# Fitting a nanobody to a response regulator

The surface this nanobody covers is formed by two helical stretches and their neighbouring loops, where hydrophobic side chains lie among polar and charged ones. It belongs to a putative two-component response regulator from Bacteroidota. Every structure and binding outcome here is computed, not measured.

Target sequence: MFKILLVDDDEDDRLLFMDAIQEIDTSITCDETVNGLEALAYLRTASKLPDVIFLDLNMPRMNGYEFLTALQQHDDLSGIPIVIITTSRIRSEQERTKQLGARHFFAKPDDYNRLKRDLQQILQDFR

Starting nanobody: QVKLEESGGGLVQAGGSLRLSCAASGRISSDSLEGWFRQTPGKERELVAAIVVYDGKTHYADSVKGRFTISRDNAKSTVYLQMNSLKPEDTAVYYCAAYDVEDMKDYWGPGTQVTVSS

Modelled complex:
Amino acid sequence: MFKILLVDDDEDDRLLFMDAIQEIDTSITCDETVNGLEALAYLRTASKLPDVIFLDLNMPRMNGYEFLTALQQHDDLSGIPIVIITTSRIRSEQERTKQLGARHFFAKPDDYNRLKRDLQQILQDFR
Amino acid sequence: QVKLEESGGGLVQAGGSLRLSCAASGRISSDSLEGWFRQTPGKERELVAAIVVYDGKTHYADSVKGRFTISRDNAKSTVYLQMNSLKPEDTAVYYCAAYDVEDMKDYWGPGTQVTVSS
């Protein structure tokens, strides 16, 4: 069973993401957390790690950059593929997240059908 | 500088209970994850319970769910682990730990031995 962890503080974005995943493949399980601290707690207590993490950069408490840094500090978590999902298209953020171990950088699209298409393409890279 | 000190470990019979305490000295920010790890000889440390400081949400490993409860007294900067229905498999050194986002690092206590006899 393919497992996704979504880390995003915006409830509407989480709901749209979850709906898109279910329309793509109902066999995918997707858990959600609202910031990096809750994501770190989730990962450190999980019996099964996610196959991929979708991570927003702009979150309270522990933002996406701080979360990426924390994962690199923990060898058992540093191997999980990470897809950045953000409203930013800034090249320096893309390079910074890549240096911190992110595999992909995904700008949030402005419509649902494009979100589904983009997620489906990204998920093909991990399956 | 944050220092963590555990107390409350010891010997207990199977089915019994223990309560561990972890007192923090120094400043721990509310953007912290605090928790309890345990380690048996020859194995890596495993996280058994964690608490997010700013909102009190708790997380547990499957092996201890329903038996262990983590809690925090924010005024005392003290984290507790209530361990009920103890099994011999729970025998380990228990370490208090904190990950502080402001410092971007882990802090560890020296550990306290818990021994559960059959």

Numbering runs sequentially along each chain and follows no antibody scheme. At the start, the binder's CDR1 and CDR2 loops meet target L37, E38, L40, A41 and R61, while CDR3 extends over target M62, E66, A70 and Q73. The framework touches target R44, T45 and S47. Each trial makes one or more swaps in the current lead, the best design so far.

## Trial 1: S30E+Y54F+K105R

Q: Is it correct to say that S30E+Y54F+K105R outperforms the starting design in predicted binding?

A: Yes, it does, and it becomes the current lead. In CDR1, S30 only grazes target R61, whereas the longer, negative E30 forms a salt bridge with it. In CDR2, F54 gives up the tyrosine's hydrogen bond to target N35 but rests against target N35, L37 and R61. CDR3 position 105 has no lasting contact in either form. The salt bridge is a plausible source of the gain, though no swap is tested alone.

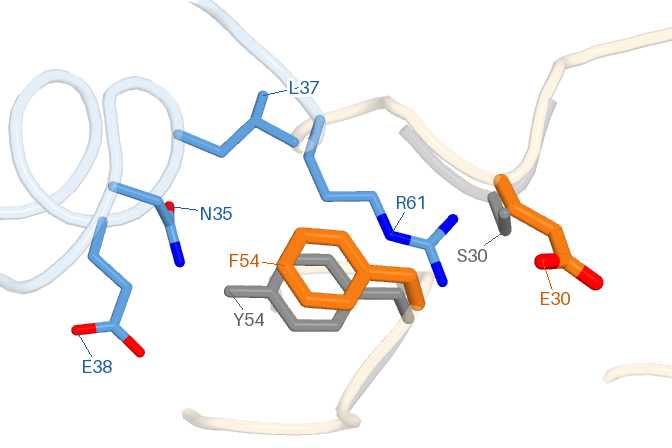
Y54F and S30E beside target N35, L37, E38 and R61, with old side chains in gray, new ones in orange and target residues in blue. Throughout, dashed lines are the polar contacts of just the one model drawn; only those that persist from model to model count as bonds in the text.

## Trial 2: Y99V+V101F+M104E

Q: Does Y99V+V101F+M104E retain, exceed or fall short of the current lead's modelled binding?

A: It falls far short and is dropped. In the lead's CDR3, Y99 lies against target L40, M62, A70, Q73 and H74 and hydrogen-bonds to Q73. Binder V101 meets target L37, M62 and E66, and binder M104 meets target E66 and T69. The variant cannot be placed reliably, so causes are inferred: valine may leave a hollow, phenylalanine may crowd its site, and glutamate may repel target E66.

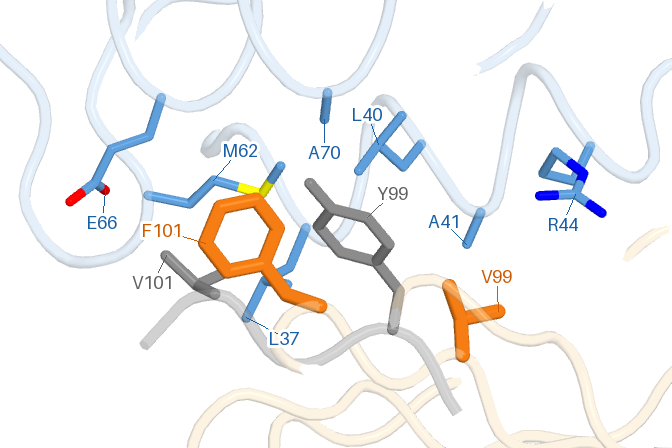
V101F and Y99V among target L37, L40, M62, E66 and A70.

## Trial 3: E30W+K57E+M104H

Q: Does E30W+K57E+M104H improve complementarity at the interface?

A: No, predicted binding worsens greatly, and the lead stands. The swaps remove the charges that pair binder E30 with target R61 and binder K57, in CDR2, with target E38. They also put a ring in place of flexible M104. No dependable complex emerges, but a glutamate facing target E38 would be expected to turn attraction into repulsion.

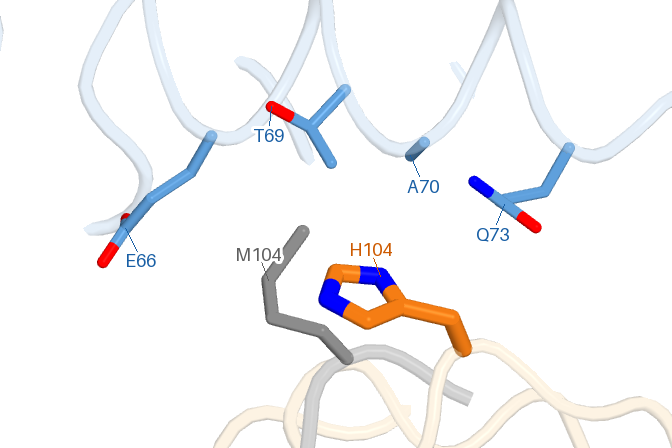
M104H near target E66, T69, A70 and Q73.

## Trial 4: F54Y+V101E+M104Y

Q: With F54Y+V101E+M104Y, would the binder be expected to hold the target more firmly?

A: No, far less firmly, so the swaps are discarded. The variant's contacts are uncertain. Binder position 54 simply regains its starting tyrosine, and position 104 gains a bulky ring. V101E is a natural suspect, since it brings a negative charge to a site bordered by the target's hydrophobic L37 and M62 and acidic E66.

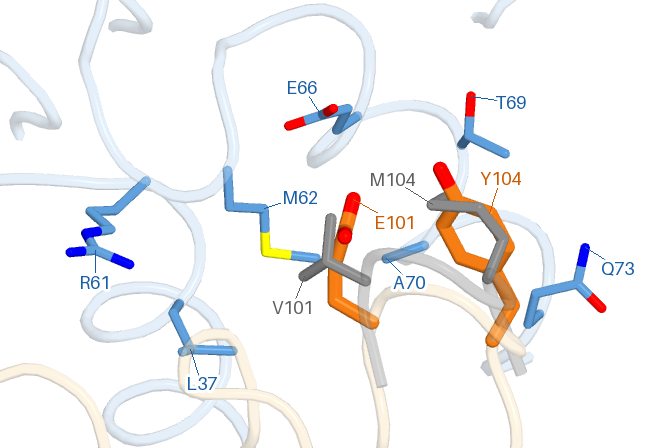
M104Y and V101E with target L37, M62, E66, T69 and Q73.

## Trial 5: F54V+D55Y+K57F

Q: Is it fair to say that F54V+D55Y+K57F outperforms the current lead?

A: No, it is predicted to underperform by a wide margin, and the lead is kept. This rewritten CDR2 yields no trustworthy binding arrangement. Replacing binder D55 removes a negative charge close to target E38, but any benefit may be outweighed by losing the F54 ring against target L37 and R61, along with the K57 salt bridge to target E38.

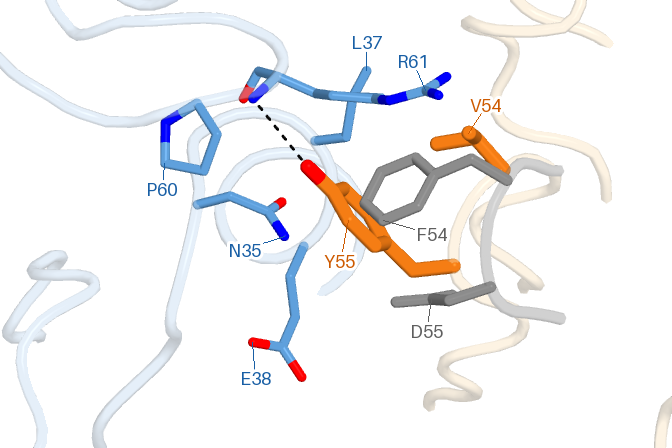
F54V and D55Y next to target N35, L37, E38 and R61.

## Trial 6: D31N

Q: Does D31N retain, exceed or fall short of the lead's computed binding?

A: It roughly retains it, and the lead keeps D31. This CDR1 aspartate lies against target R61 and forms a salt bridge with it. Asparagine, similar in shape but neutral, stays in contact and makes a hydrogen bond instead, while binder Y99 loses touch with target M62. The charge at position 31 seems dispensable, perhaps because binder E30 already pairs with the same arginine.

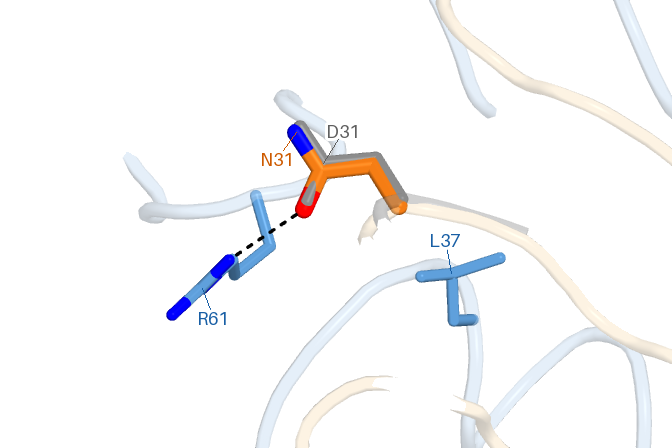
D31N alongside target L37 and R61.

## Trial 7: L33I

Q: Does L33I improve the fit to the target?

A: No, modelled binding becomes much worse, and L33 stays. This CDR1 leucine sits against target L40 and A41, and with isoleucine the binder finds no convincing placement. The two residues are alike in size and both hydrophobic, but isoleucine branches closer to the backbone. Since this is the only swap, shape appears to matter here, either for the contact itself or for the loop's conformation.

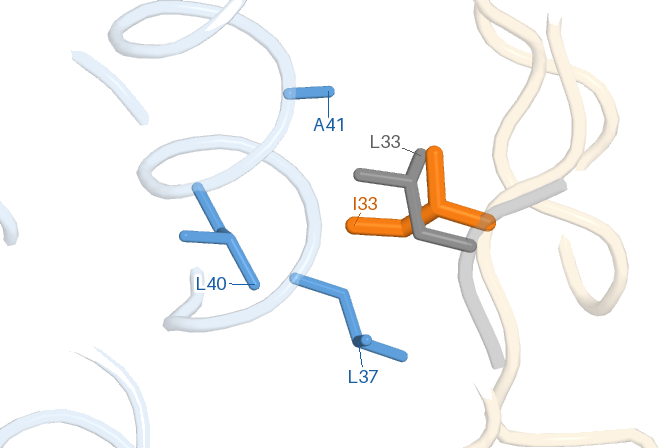
L33I facing target L37, L40 and A41.

## Trial 8: S32M+Y99V+M104L

Q: Would S32M+Y99V+M104L give the binder a firmer hold?

A: No, the predicted hold is far weaker, and the lead is unchanged. In the lead, CDR1 residue S32 only brushes target L37, and leucine is a fairly conservative replacement for binder M104. Y99V, however, removes the broad ring that spans target L40, M62 and A70. That loss is a likely cause, although the combined swaps and an unreliable model leave it unproven.

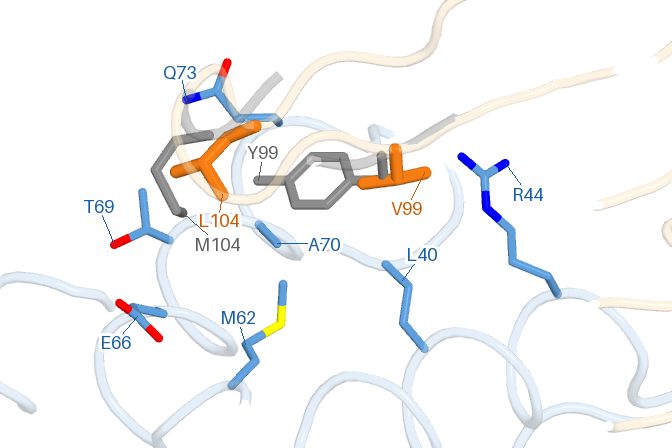
Y99V and M104L amid target L40, M62, E66, A70 and Q73.

## Trial 9: L33I+Y99R+D106L

Q: Is it correct that L33I+Y99R+D106L outperforms the lead in computed binding?

A: No, it underperforms severely and is set aside. Its position on the target is unresolved, and it includes L33I, already damaging alone. In CDR3, D106L also removes the carboxylate that forms a salt bridge with target R44 and a hydrogen bond with target H74. Y99R could add a positive charge near that same arginine.

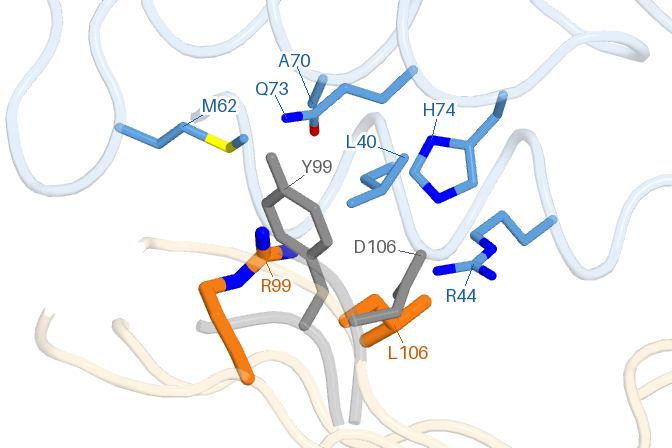
Y99R and D106L, with the variant laid onto the earlier design's pose, near target L40, R44, M62, Q73 and H74.

## Trial 10: V101T+D106E

Q: Does V101T+D106E match, exceed or fall short of the lead's predicted binding?

A: It falls far short, so neither swap is kept. Binder T101 still touches target L37 and M62 but no longer E66, and it brings a hydroxyl to a largely hydrophobic spot. The longer binder E106 keeps the salt bridge to target R44 but loses the hydrogen bond to H74. Binder Y99 also loses packing against target Q73 and H74, as does binder D31 against target R61. Modest swaps can apparently loosen contacts beyond their own sites.

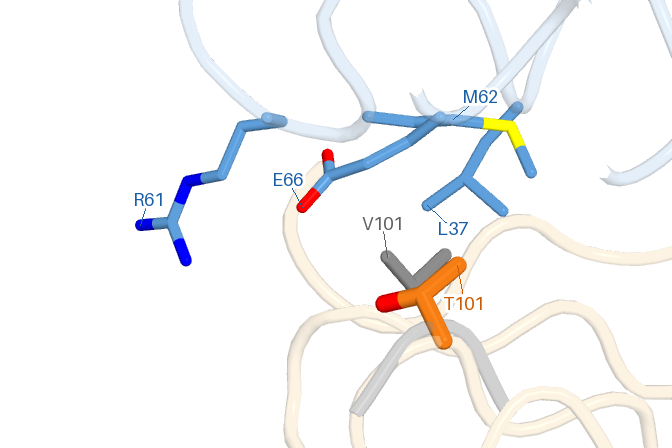
V101T with target L37, R61, M62 and E66.

## Trial 11: S32D+V52Y+Y99I

Q: Does S32D+V52Y+Y99I make the two surfaces more complementary?

A: No, computed binding worsens sharply, and the lead stays. The model offers no reliable new contacts. In the lead, CDR2 residue V52 fits against target L37 and E38, where tyrosine may be too large. S32D adds a charge near target L37, and isoleucine probably cannot cover the area that binder Y99 does. Any of these could contribute.

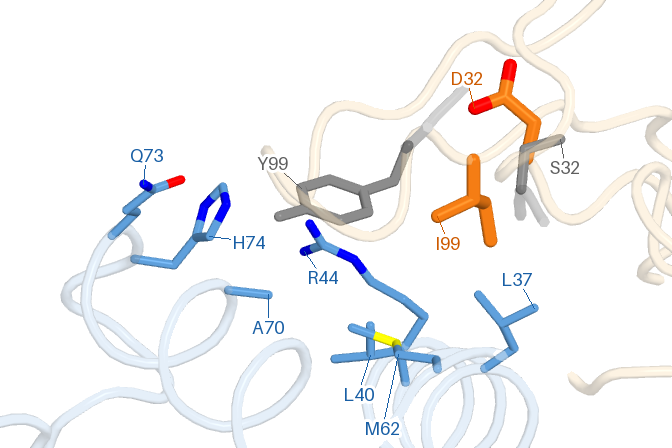
Y99I and S32D with target L37, L40, M62, A70 and Q73.

## Trial 12: Y99K

Q: With Y99K alone, would the binder grip the target more firmly?

A: No, far less firmly according to the prediction, and Y99 is retained. The variant has no well-defined docked position. Lysine is long, but its thin, charged side chain is probably a poor substitute for a flat ring against target L40, M62 and A70. This trial isolates binder position 99 and agrees with the combinations that put valine, arginine or isoleucine there.

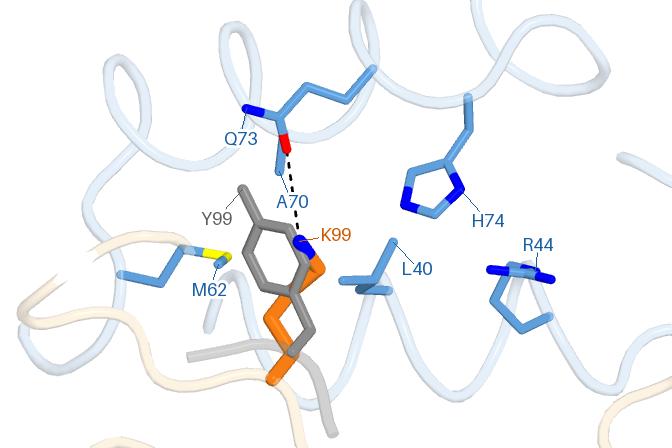
Y99K among target L40, R44, M62, A70, Q73 and H74.

## Trial 13: F54Y+V101I

Q: Can we say that F54Y+V101I outperforms the current lead?

A: No, its modelled binding is much poorer, and it is not carried forward. Binder Y54 recovers the hydrogen bond to target N35 and still meets L37 and R61. Binder I101 touches target M62 and E66 but loses L37, despite being larger than valine. A strict shape requirement at position 101 is possible, but these small contact changes do not explain so large a drop.

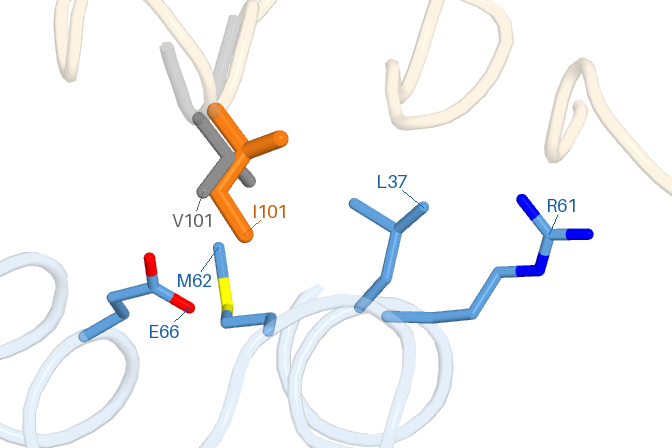
V101I beside target L37, R61, M62 and E66.

## Trial 14: S32R+F54G

Q: Does S32R+F54G retain, exceed or fall short of the lead's expected binding?

A: It falls short, and the lead holds. Binder R32 only skims target L37 and R61, and G54 has no side chain to cover target N35, L37 and R61. Target R61 changes partners, gaining backbone hydrogen bonds with binder E30 and V53 and trading its salt bridge with binder E30 for one with D55. Binder F37 loses packing against target R44, as does binder Y99 against target Q73. The new polar contacts seem not to repay these losses.

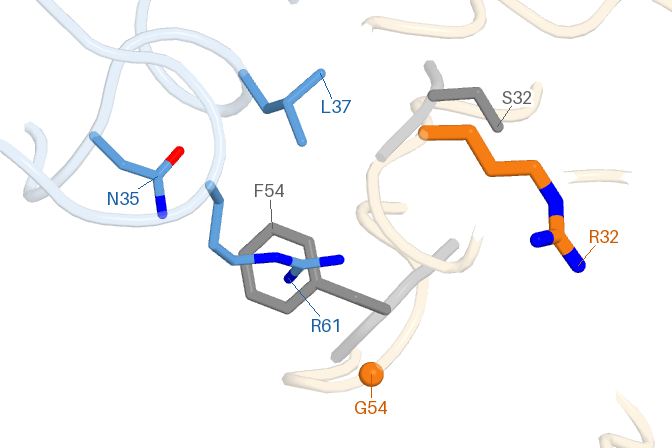
F54G and S32R near target N35, L37 and R61.

## Trial 15: D55N

Q: Does D55N improve complementarity with the target?

A: Yes, predicted binding improves, and this variant becomes the current lead. In CDR2, D55 holds a negative charge close to the negative target E38. Asparagine keeps nearly the same shape, drops the charge and donates a hydrogen bond to E38. The gain belongs to this single swap, most likely because it turns a repulsion into an attraction.

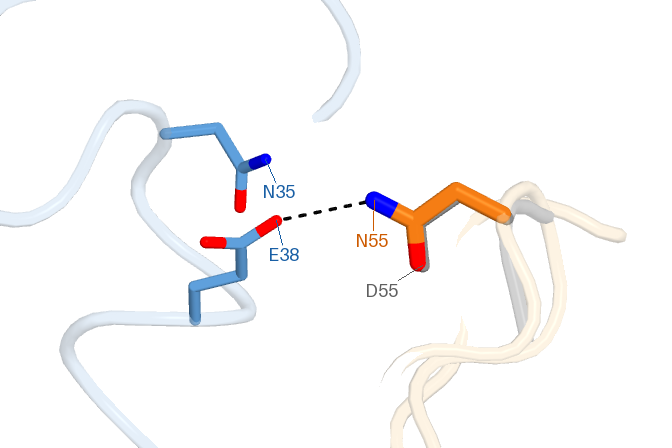
D55N next to target N35 and E38.

## Trial 16: D100I+M104A

Q: Would a binder carrying D100I+M104A hold the target more firmly?

A: Yes, it is predicted to hold more firmly, and it takes over as the current lead. CDR3 position 100 makes no persistent target contact before or after. Binder A104 keeps the backbone hydrogen bond to target Q73 but gives up methionine's contacts with E66 and T69. Binder Y99 also loses its hydrogen bond and packing with target Q73. The contacts do not explain the gain. A better-settled loop is one possibility, and neither swap can take the credit alone.

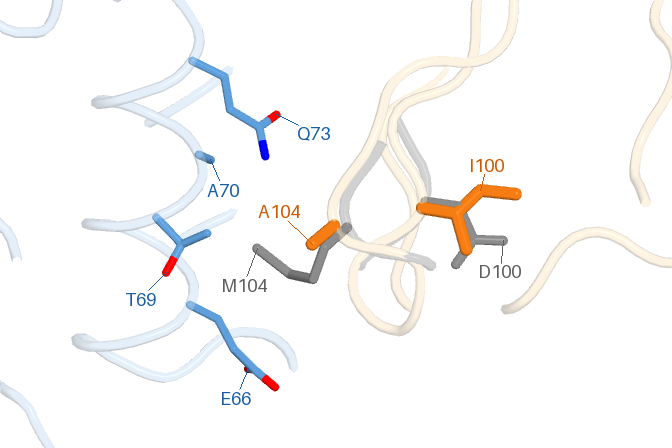
M104A and D100I with target E66, T69, A70 and Q73.

## The resulting design

The best design overall carries S30E+Y54F+D55N+D100I+M104A+K105R, and its predicted binding is far better than that of the start, with a confidently modelled interface.

Final nanobody: QVKLEESGGGLVQAGGSLRLSCAASGRISEDSLEGWFRQTPGKERELVAAIVVFNGKTHYADSVKGRFTISRDNAKSTVYLQMNSLKPEDTAVYYCAAYIVEDARDYWGPGTQVTVSS

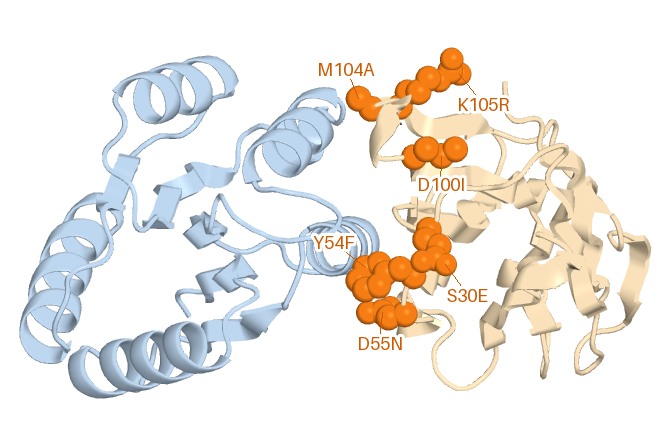
The whole final complex, with the target in pale blue, the binder in pale orange and side chains that differ from the start as orange spheres.

## What this target wants from a binder

The predictions favor a closely fitted hydrophobic centre. The clearest cases are binder Y99, an aromatic ring over target L40, M62 and A70, and binder L33, a leucine against target L40 and A41. Combined swaps also point to a small hydrophobic V101 against target L37 and M62, and an aromatic F54 over target N35, L37 and R61.

Around that centre, they favor polar partners suited to the target's charges. Binder E30 and D31 pair with target R61, though asparagine serves about as well at 31, and binder D106 pairs with target R44. Target E38 prefers a neutral hydrogen-bond donor to aspartate at binder position 55, with K57 retained alongside. Binder position 104 reaches target Q73 through a backbone hydrogen bond, and alanine suffices there, at least together with I100.

The predictions argue against removing the ring at binder position 99 or shifting the branch point at 33. More tentatively, they discourage stripping the ring from 54, adding bulk or polarity at 101, and placing further negative charge near target E38.